Target, the C-terminal domain of a probable glutathione S-transferase from Coccidioides immitis: NPVARAHVRTICNIIACDVQPVTNLKIQKKVKALDGDPTVWSRDLATQGFGAVEKLLELSAGRFCVGDEITLADVCLVPAVWAAERVGMDLARFPITKRVFEEMLKEEAVQKAHWQKQEDTPE

Starting antibody Fv: VH: QVQLVQSGAEVKKPGASVKVSCKASGYTFTNYVMHWVRQAPGQGLEWMGYIFVNFGYTSYHQNFKDRVTMTRDTSISTAYMELSRLRSDDTAVYYCARESKNTTGSNAFDIWGQGTTVTVSS VL: DIVMSQSPSSLSASVGDRVTITCKSSQSITYIGRGGNQLAWYQQKPGKSPKLLIYWASGRQSGVPDRFSGSGSGTDFTLTISSLQPEDFATYYCQQTYLGFTFGQGTKLEIK

Backbone model:
Amino acid sequence: NPVARAHVRTICNIIACDVQPVTNLKIQKKVKALDGDPTVWSRDLATQGFGAVEKLLELSAGRFCVGDEITLADVCLVPAVWAAERVGMDLARFPITKRVFEEMLKEEAVQKAHWQKQEDTPE
Amino acid sequence: QVQLVQSGAEVKKPGASVKVSCKASGYTFTNYVMHWVRQAPGQGLEWMGYIFVNFGYTSYHQNFKDRVTMTRDTSISTAYMELSRLRSDDTAVYYCARESKNTTGSNAFDIWGQGTTVTVSS
Amino acid sequence: DIVMSQSPSSLSASVGDRVTITCKSSQSITYIGRGGNQLAWYQQKPGKSPKLLIYWASGRQSGVPDRFSGSGSGTDFTLTISSLQPEDFATYYCQQTYLGFTFGQGTKLEIK
Repeated sequence: NPVARAHVRTICNIIACDVQPVTNLKIQKKVKALDGDPTVWSRDLATQGFGAVEKLLELSAGRFCVGDEITLADVCLVPAVWAAERVGMDLARFPITKRVFEEMLKEEAVQKAHWQKQEDTPE
Repeated sequence: QVQLVQSGAEVKKPGASVKVSCKASGYTFTNYVMHWVRQAPGQGLEWMGYIFVNFGYTSYHQNFKDRVTMTRDTSISTAYMELSRLRSDDTAVYYCARESKNTTGSNAFDIWGQGTTVTVSS
Repeated sequence: DIVMSQSPSSLSASVGDRVTITCKSSQSITYIGRGGNQLAWYQQKPGKSPKLLIYWASGRQSGVPDRFSGSGSGTDFTLTISSLQPEDFATYYCQQTYLGFTFGQGTKLEIK
């Protein structure tokens, strides 16, 4: 579905191009070198980027970022949300993002637990 | 055989804390999300939050965020809910409930513990 | 929070009656895709834990009699009991699972 693929690309591009490059460690070190607060810097820019992600998810989200199938958008979203939370971004401001992120955590854990059952004895 | 067995009734004074346990059996504990729900006498169900058992991520309802802590011990398949700074209006039955997987049902709660009565009185 | 409003708050009915309970959400709780209707129904008898009846607004949980059915989408949902039985005396709750996990206030069903 071309519309779905466009949504996937756009969400991924915001994370990869608008959030991650301006909040990475290299940029944080430059902010500190200019006597700025790299945590506040990262928090503010992540919040701005996830504002845009939230608006896109209003149009595309089902169970996951785009409909009910896991896509690259979901794979990109999870580590970006974790990084944003570490710098104090309030995920509650982005309820659809929060829902999709938490849904993805359930899927990752299931896959990891299944793999672990095959190599050792969980539980 | 799938079941959730909760700890026994508690009587507490205002200002104290209570920690309720919920032991899972009959399924792979770490594959599921565990929710906590309470019900005051004569009242409806109030969702409190959940814990993703596999690695301890929690999501709390705003009304409880400052007073609730949800934890688990995967070695004994047990989830915990601790509520601090208890008030008389925290008197309720506290339930643990397992969230079903989408392959067997949606995000609905398919298995519930028997409930733990917590009474807060002076 | 998404507010879930149930109607009626209580009702009395006779064995064999068709009973309908409604649940309205303060905003749409339906998203695109399978299972998009993020609404569940529970039955709770006095002194017992709630029991899941319906998931995804219309899916019947295993072991639930077929006289229980659910329908609806968006903001308006119903639970129907097609032929009321004596064991159906209980309180019924809807629950949204779209943003958070909030319950309606409950509908107490009394059998005449």

The site centers on a helical stretch of the target from P95 to K106, flanked by loop residues G62, R63 and D68. The heavy chain covers the nonpolar F101 and L105 and the charged K98, E102, E103 and K106, while the light chain meets P95, R99 and the loop. Numbering is sequential along each chain and follows no antibody scheme. All structures and binding outcomes described here are computed predictions, not measurements.

The first candidate carries heavy-chain F29Y and slightly outperforms the starting design in silico. Neither phenylalanine nor tyrosine at this CDR-H1 position makes a lasting contact with the target. The pose shifts, but no direct interaction explains the gain. This candidate becomes the current lead.

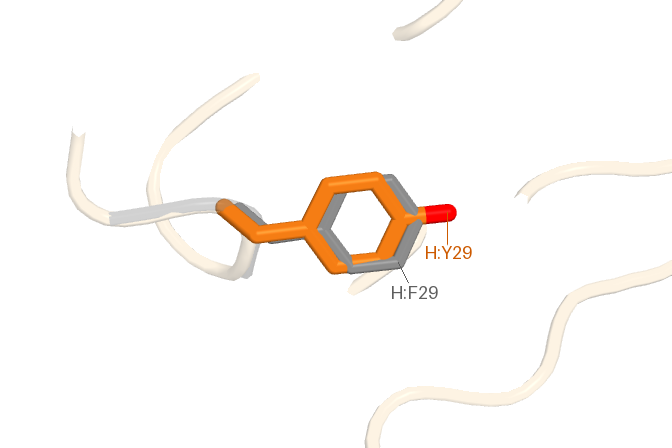
Heavy-chain F29Y, with the old binder overlaid on the new pose, the old side chain gray and the new one orange; target residues, blue in close-ups, are too distant to appear. Only one of the repeated predictions is pictured each time, with dashes for its possible hydrogen bonds; the text goes by what most predictions agree on, which may be fewer bonds.

Heavy-chain N54G with F55I leaves the modelled interaction about as strong as before. In CDR-H2, G54 gives up the contact with target K117, and I55 keeps only L105 of the phenylalanine's partners L105, Q111, H114 and Q116. New contacts in the shifted pose, including heavy-chain F52 against target A109, may compensate. Neither edit is kept.

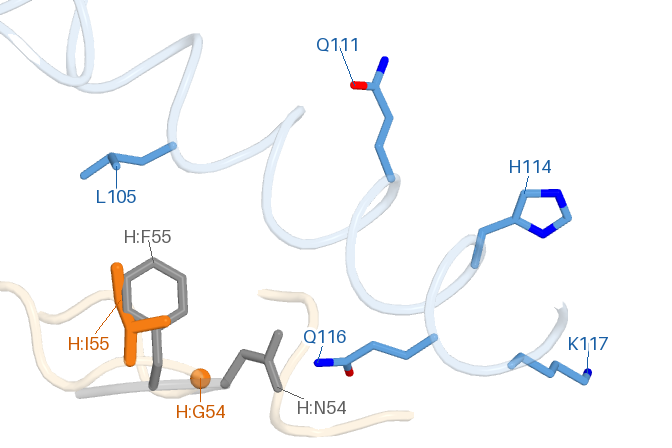
Heavy-chain F55I and N54G with target L105, Q111, H114, Q116 and K117.

Pairing heavy-chain F52I with N102R is predicted to be tolerated, without displacing the current lead. I52 lies against target L105 and K106 as the phenylalanine does, suggesting that this contact needs no ring. In CDR-H3, R102 turns a hydrogen bond to target E103 into a salt bridge, but also puts positive charge beside target R63.

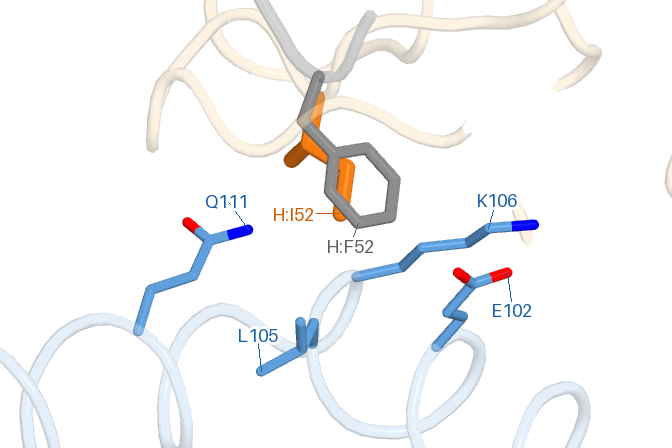
Heavy-chain F52I with target E102, L105, K106 and Q111.

A candidate with heavy-chain F55I, Y57A and N102R is expected to be a weaker binder and is set aside. Y57 spans target F101, E102 and L105 and hydrogen-bonds to E102, whereas alanine holds none of them. I55 moves toward target W115 and Q118, and R102 again sits between target R63 and E103. Losing the tyrosine is a plausible cause, though this candidate alone cannot separate the edits.

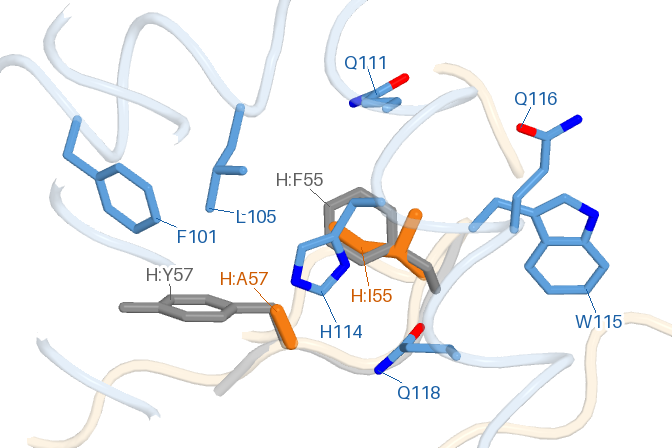
Heavy-chain F55I and Y57A with target F101, L105, Q111, H114, W115 and Q118.

With just heavy-chain F55I and N102R, the design matches the current lead in silico and is not adopted. I55 rests on target Q111 and W115, while R102 has no stable partner. Because this candidate differs from the previous one only in retaining Y57, the comparison ties that predicted loss to Y57A.

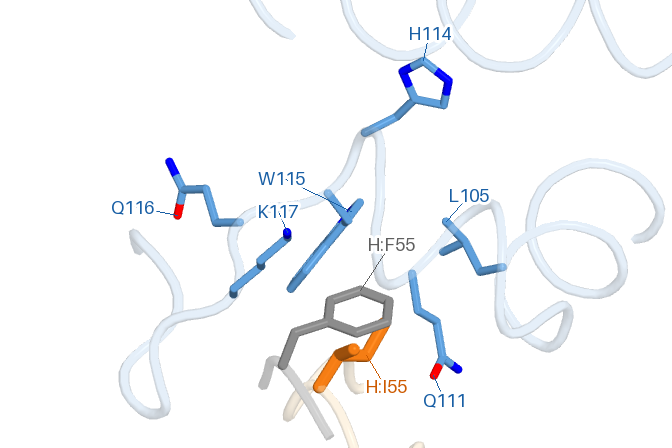
Heavy-chain F55I with target L105, Q111, H114, W115, Q116 and K117.

Heavy-chain N102R alone is predicted to be neutral, so the current lead stands. The arginine stays against the like-charged target R63, and the hydrogen bonds from heavy-chain positions 102 and 107 to target E103 disappear. Added CDR-H2 contacts with target W115, K117 and Q118 may balance these costs.

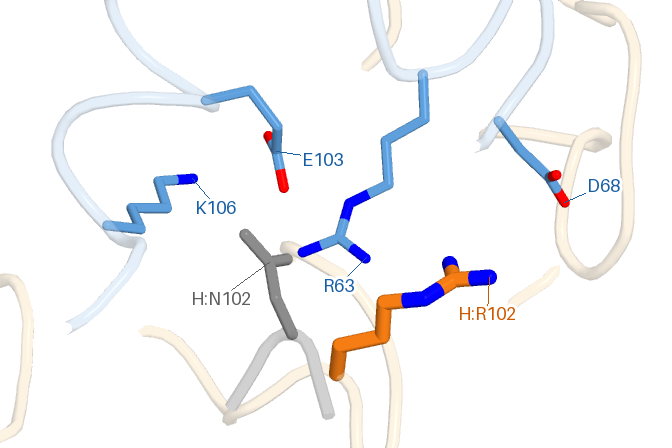
Heavy-chain N102R with target R63, D68, E103 and K106.

Heavy-chain F52W together with Y57H is predicted to be severely damaging, and both are dropped. In the current lead, F52 and Y57 between them cover target F101, E102, L105 and K106. The candidate cannot be placed reliably on the target, so its contacts are unknown. Tryptophan might crowd the helix, and the smaller, more polar histidine might cover it poorly.

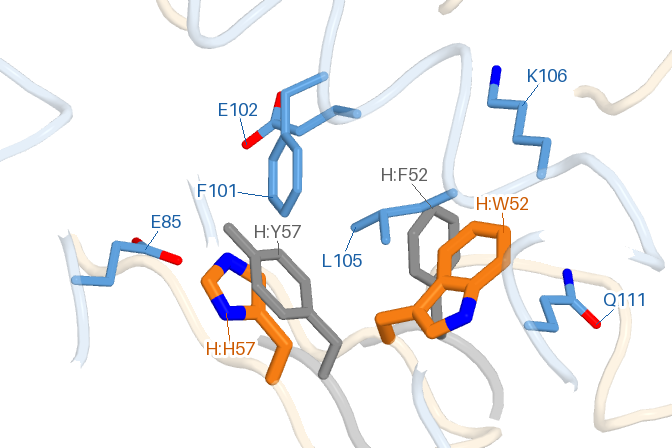
Heavy-chain Y57H and F52W with target E85, F101, E102, L105, K106 and Q111.

On introducing heavy-chain G56V, Y57K and N102W, the modelled interaction gets weaker. K57 leaves the tyrosine's patch for a salt bridge with target E85, and V56 reaches target Q118. W102 retains contact with target R63 but lacks the hydrogen bond to E103. The new contacts apparently do not make up for those lost along the helix, and no edit is retained.

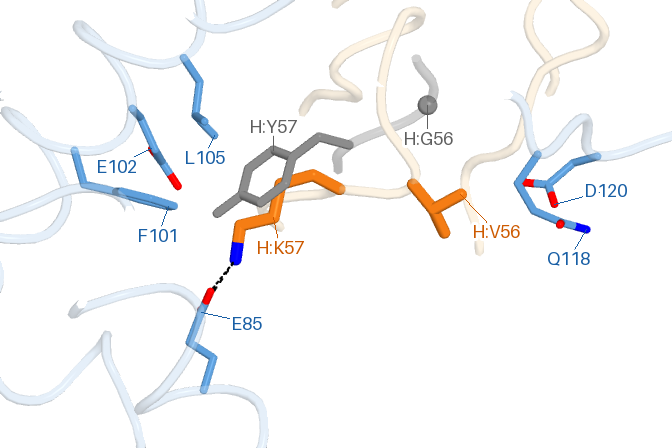
Heavy-chain Y57K and G56V with target E85, F101, E102, L105, Q118 and D120.

Combining heavy-chain N102R with light-chain G36K is predicted to be slightly advantageous. R102 loses the asparagine's contacts with target R63 and E103, and K36 only grazes target D68, where glycine has no steady partner. In the shifted pose, light-chain I32 gains contact with target S60 and a backbone hydrogen bond to A61. Since N102R alone is neutral, the lysine probably contributes, perhaps indirectly. Both edits enter the current lead.

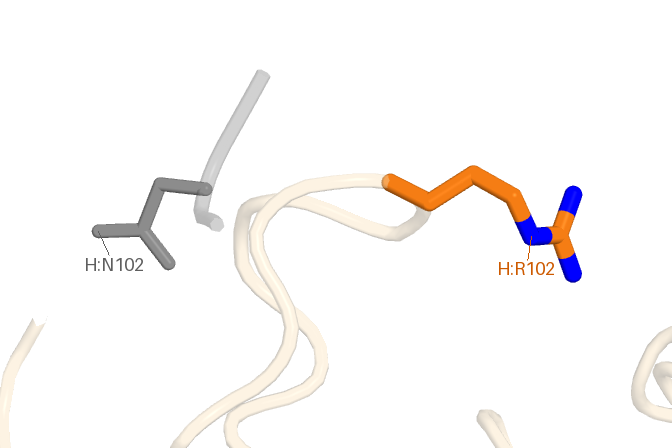
Heavy-chain N102R, with the old binder overlaid on the new pose and no target residue near enough to draw.

The heavy-chain S59N candidate underperforms the current lead in silico and is discarded. Asparagine preserves the serine's hydrogen bonds to target K98 and E102 and also presses against E102, while heavy-chain Y50 loses its packing there. The pose moves, which suggests that even a modestly larger side chain fits this polar spot less well.

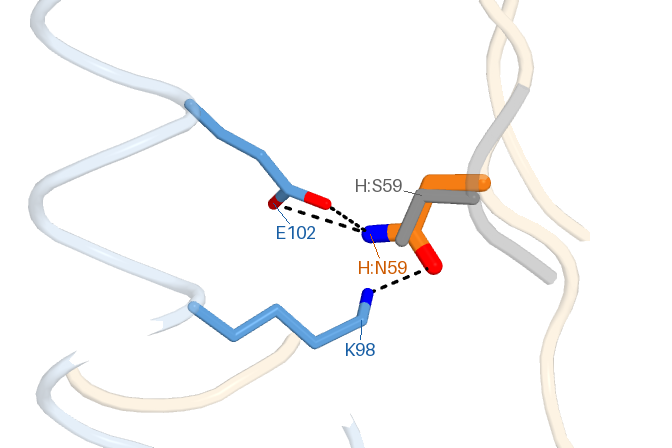
Heavy-chain S59N with target K98 and E102.

Heavy-chain Y50K with light-chain I32V is expected to bind about as well as the current lead, which stays in place. K50 replaces the tyrosine's hydrogen bond and packing at target E102 with a salt bridge. V32 keeps the contacts with target L59, S60 and A61, including the hydrogen bond between backbones, so the extra carbon of isoleucine seems dispensable.

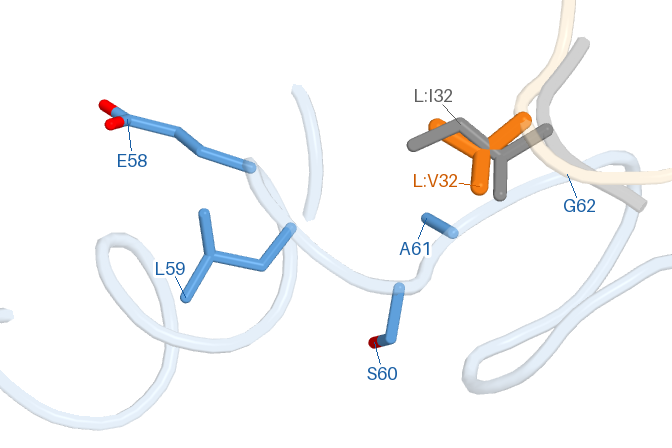
Light-chain I32V with target E58, L59, S60, A61 and G62.

With heavy-chain N54Y and Y57L, the modelled interaction gets far weaker, and the pair is rejected. Y54 trades a hydrogen bond to target Q111 for one to Q116 and lies against A109 and A113. L57 holds target L105 but not F101 or E102. As the pose shifts, heavy-chain F52 loses target L105 and heavy-chain S59 loses target K98, suggesting disruption across CDR-H2.

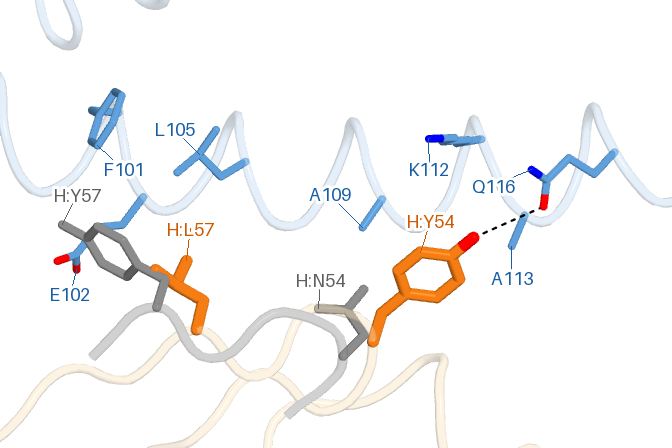
Heavy-chain Y57L and N54Y with target F101, E102, L105, A109, A113 and Q116.

The single edit heavy-chain N54L is predicted to be damaging and is not kept. The leucine side chain cannot hydrogen-bond to target Q111 and settles on A109. Heavy-chain F52 and F55 also pick up A109, while Y50 loses its packing against target E102. As with tyrosine, a bulky hydrophobic residue here may draw the loop into a less favorable arrangement.

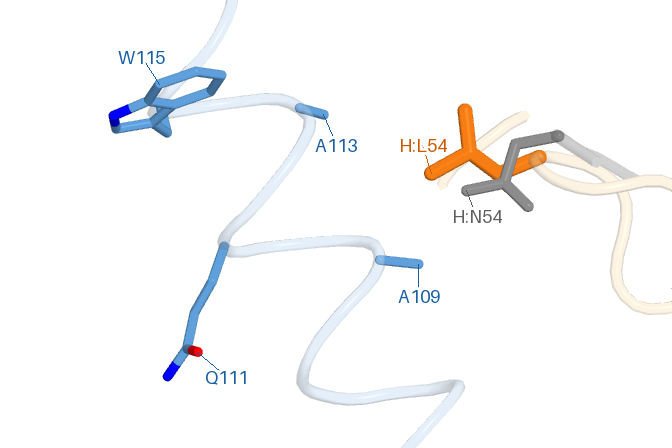
Heavy-chain N54L with target A109, Q111, A113 and W115.

A candidate bearing heavy-chain F52I, N54G and F55I is expected to be a stronger binder and becomes the current lead. I52 keeps target L105 and K106 but releases E102. G54 only brushes target Q111, and I55 retains Q111 while giving up L105, H114 and W115. These reduced contacts do not explain the gain, although a slimmer, more flexible loop may seat more easily. Each edit has appeared in a neutral candidate on an earlier lead, and none can be credited alone.

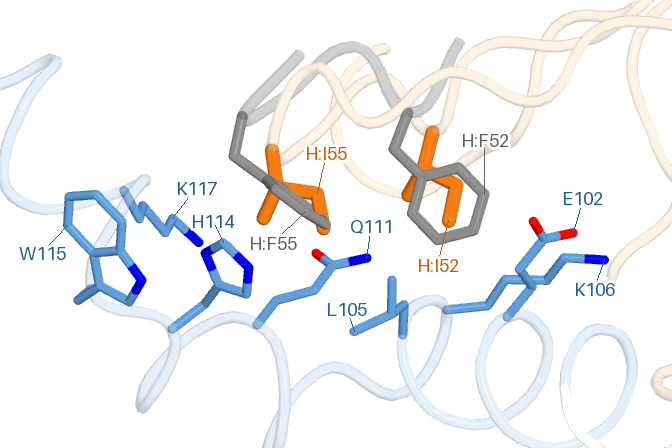
Heavy-chain F55I and F52I with target E102, L105, K106, Q111, H114 and W115.

Heavy-chain G54E plus light-chain L99Y performs on a par with the current lead in silico. E54 adds a salt bridge to target K117 and a backbone hydrogen bond to Q118, and Y99 covers target P95, I96 and R99 just as leucine does. The new polar contacts may only repay the cost of shedding water. Neither edit is carried forward.

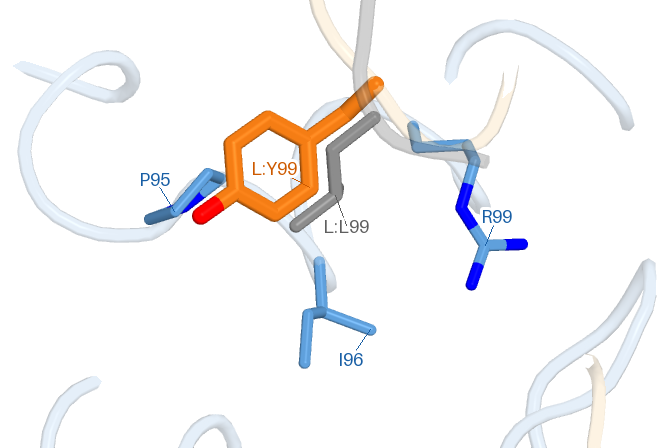
Light-chain L99Y with target P95, I96 and R99.

Heavy-chain S59W, joined by light-chain I32H and L99Q, underperforms in silico and is set aside. W59 leans on target K98 but forfeits the hydrogen bonds to K98 and E102. Q99 keeps target P95 while losing I96 and R99. H32 preserves the isoleucine's contacts and adds a hydrogen bond to the backbone of target E58, making the other two edits the likelier causes.

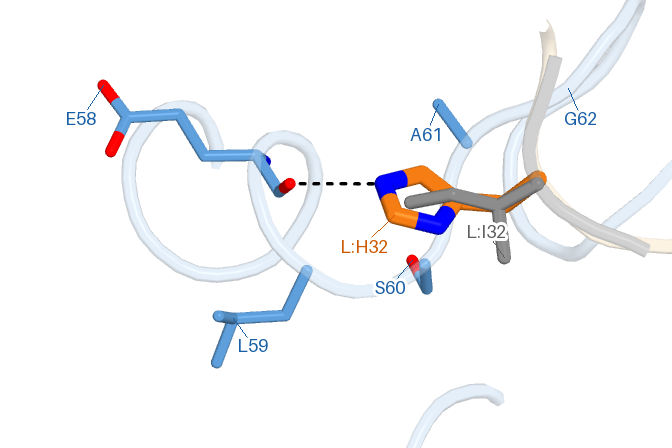
Light-chain I32H with target E58, L59, S60, A61 and G62.

Light-chain Y31L and G33F are expected to give a weaker binder, so the current lead is unchanged. L31 still touches target G62 but no longer R63 or R99, arginines whose flat ends suit an aromatic neighbor. F33 lies against target S60 and G67, where glycine only skims G67, and light-chain I32 loses its backbone bond to target A61. Either edit could unsettle CDR-L1.

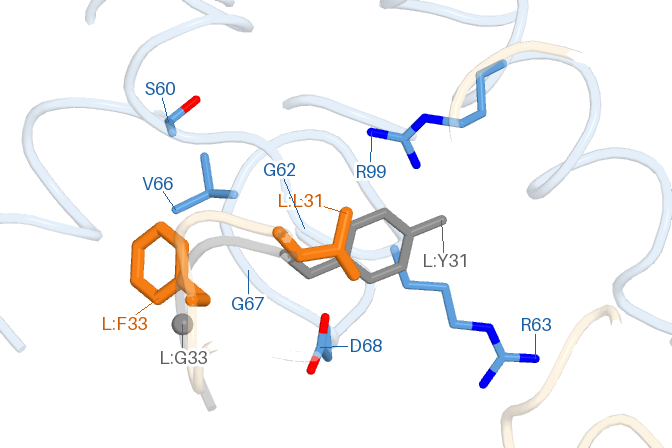
Light-chain Y31L and G33F with target S60, G62, R63, G67 and R99.

Light-chain R34S is predicted to be tolerated, with no gain, and is not adopted. The salt bridge to target E69 gives way to a hydrogen bond and packing with D68. Elsewhere, CDR-H2 gains contacts as light-chain I32 loses some. This acidic edge of the site appears to accept a small polar partner as well as a positive one.

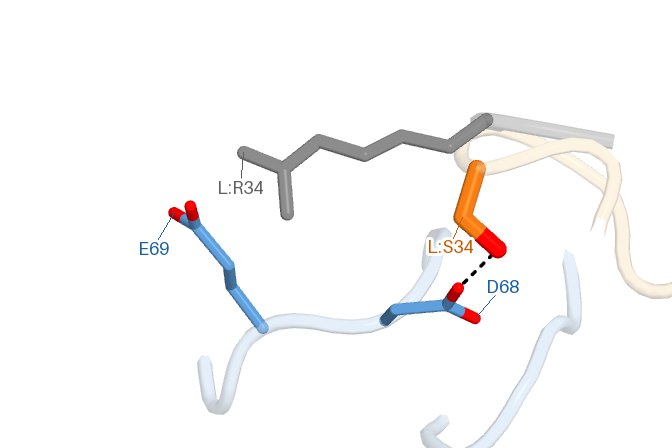
Light-chain R34S with target D68 and E69.

The best design overall carries heavy-chain F29Y, F52I, N54G, F55I and N102R with light-chain G36K. It far outperforms the starting design in silico, and its interface is predicted with confidence.

Final Fv: VH: QVQLVQSGAEVKKPGASVKVSCKASGYTYTNYVMHWVRQAPGQGLEWMGYIIVGIGYTSYHQNFKDRVTMTRDTSISTAYMELSRLRSDDTAVYYCARESKRTTGSNAFDIWGQGTTVTVSS VL: DIVMSQSPSSLSASVGDRVTITCKSSQSITYIGRGKNQLAWYQQKPGKSPKLLIYWASGRQSGVPDRFSGSGSGTDFTLTISSLQPEDFATYYCQQTYLGFTFGQGTKLEIK

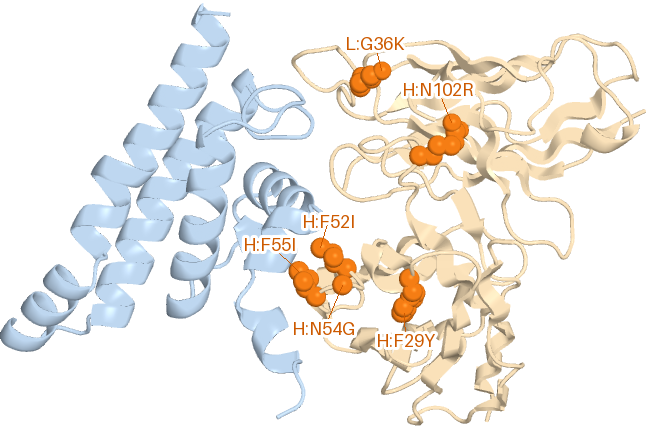
The whole final complex, with the target pale blue, the binder pale orange and side chains that differ from the start as orange spheres.

The predictions favor a binder that covers the target helix with nonpolar surface while pairing with its charged side chains. Heavy-chain 57 is best left as tyrosine, whose ring and hydroxyl together suit target F101, L105 and E102. Every candidate replacing it underperforms, although only the alanine edit is isolated. Heavy-chain 59 favors a small serine between target K98 and E102, and heavy-chain 50 can meet E102 with tyrosine or lysine. Isoleucine or phenylalanine at heavy-chain 52 suits target L105 and K106, with I52, G54 and I55 favored as a set. Heavy-chain V33 and E99 contact target K106, and heavy-chain N107 bonds to target E103, but these positions are untested.

On the light chain, the predictions favor Y31 against target R63 and R99, isoleucine or valine at 32 along target L59 to A61, arginine or serine at 34 near D68 and E69, and leucine or tyrosine at 99 over P95, I96 and R99. They argue against enlarging heavy-chain 59 or placing a bulky hydrophobic residue at heavy-chain 54. Heavy-chain F52W and light-chain Y31L, G33F and L99Q also merit caution, though each is seen only in combination. Added peripheral contacts do not reliably strengthen the modelled interaction, especially when contacts on the central helix are lost.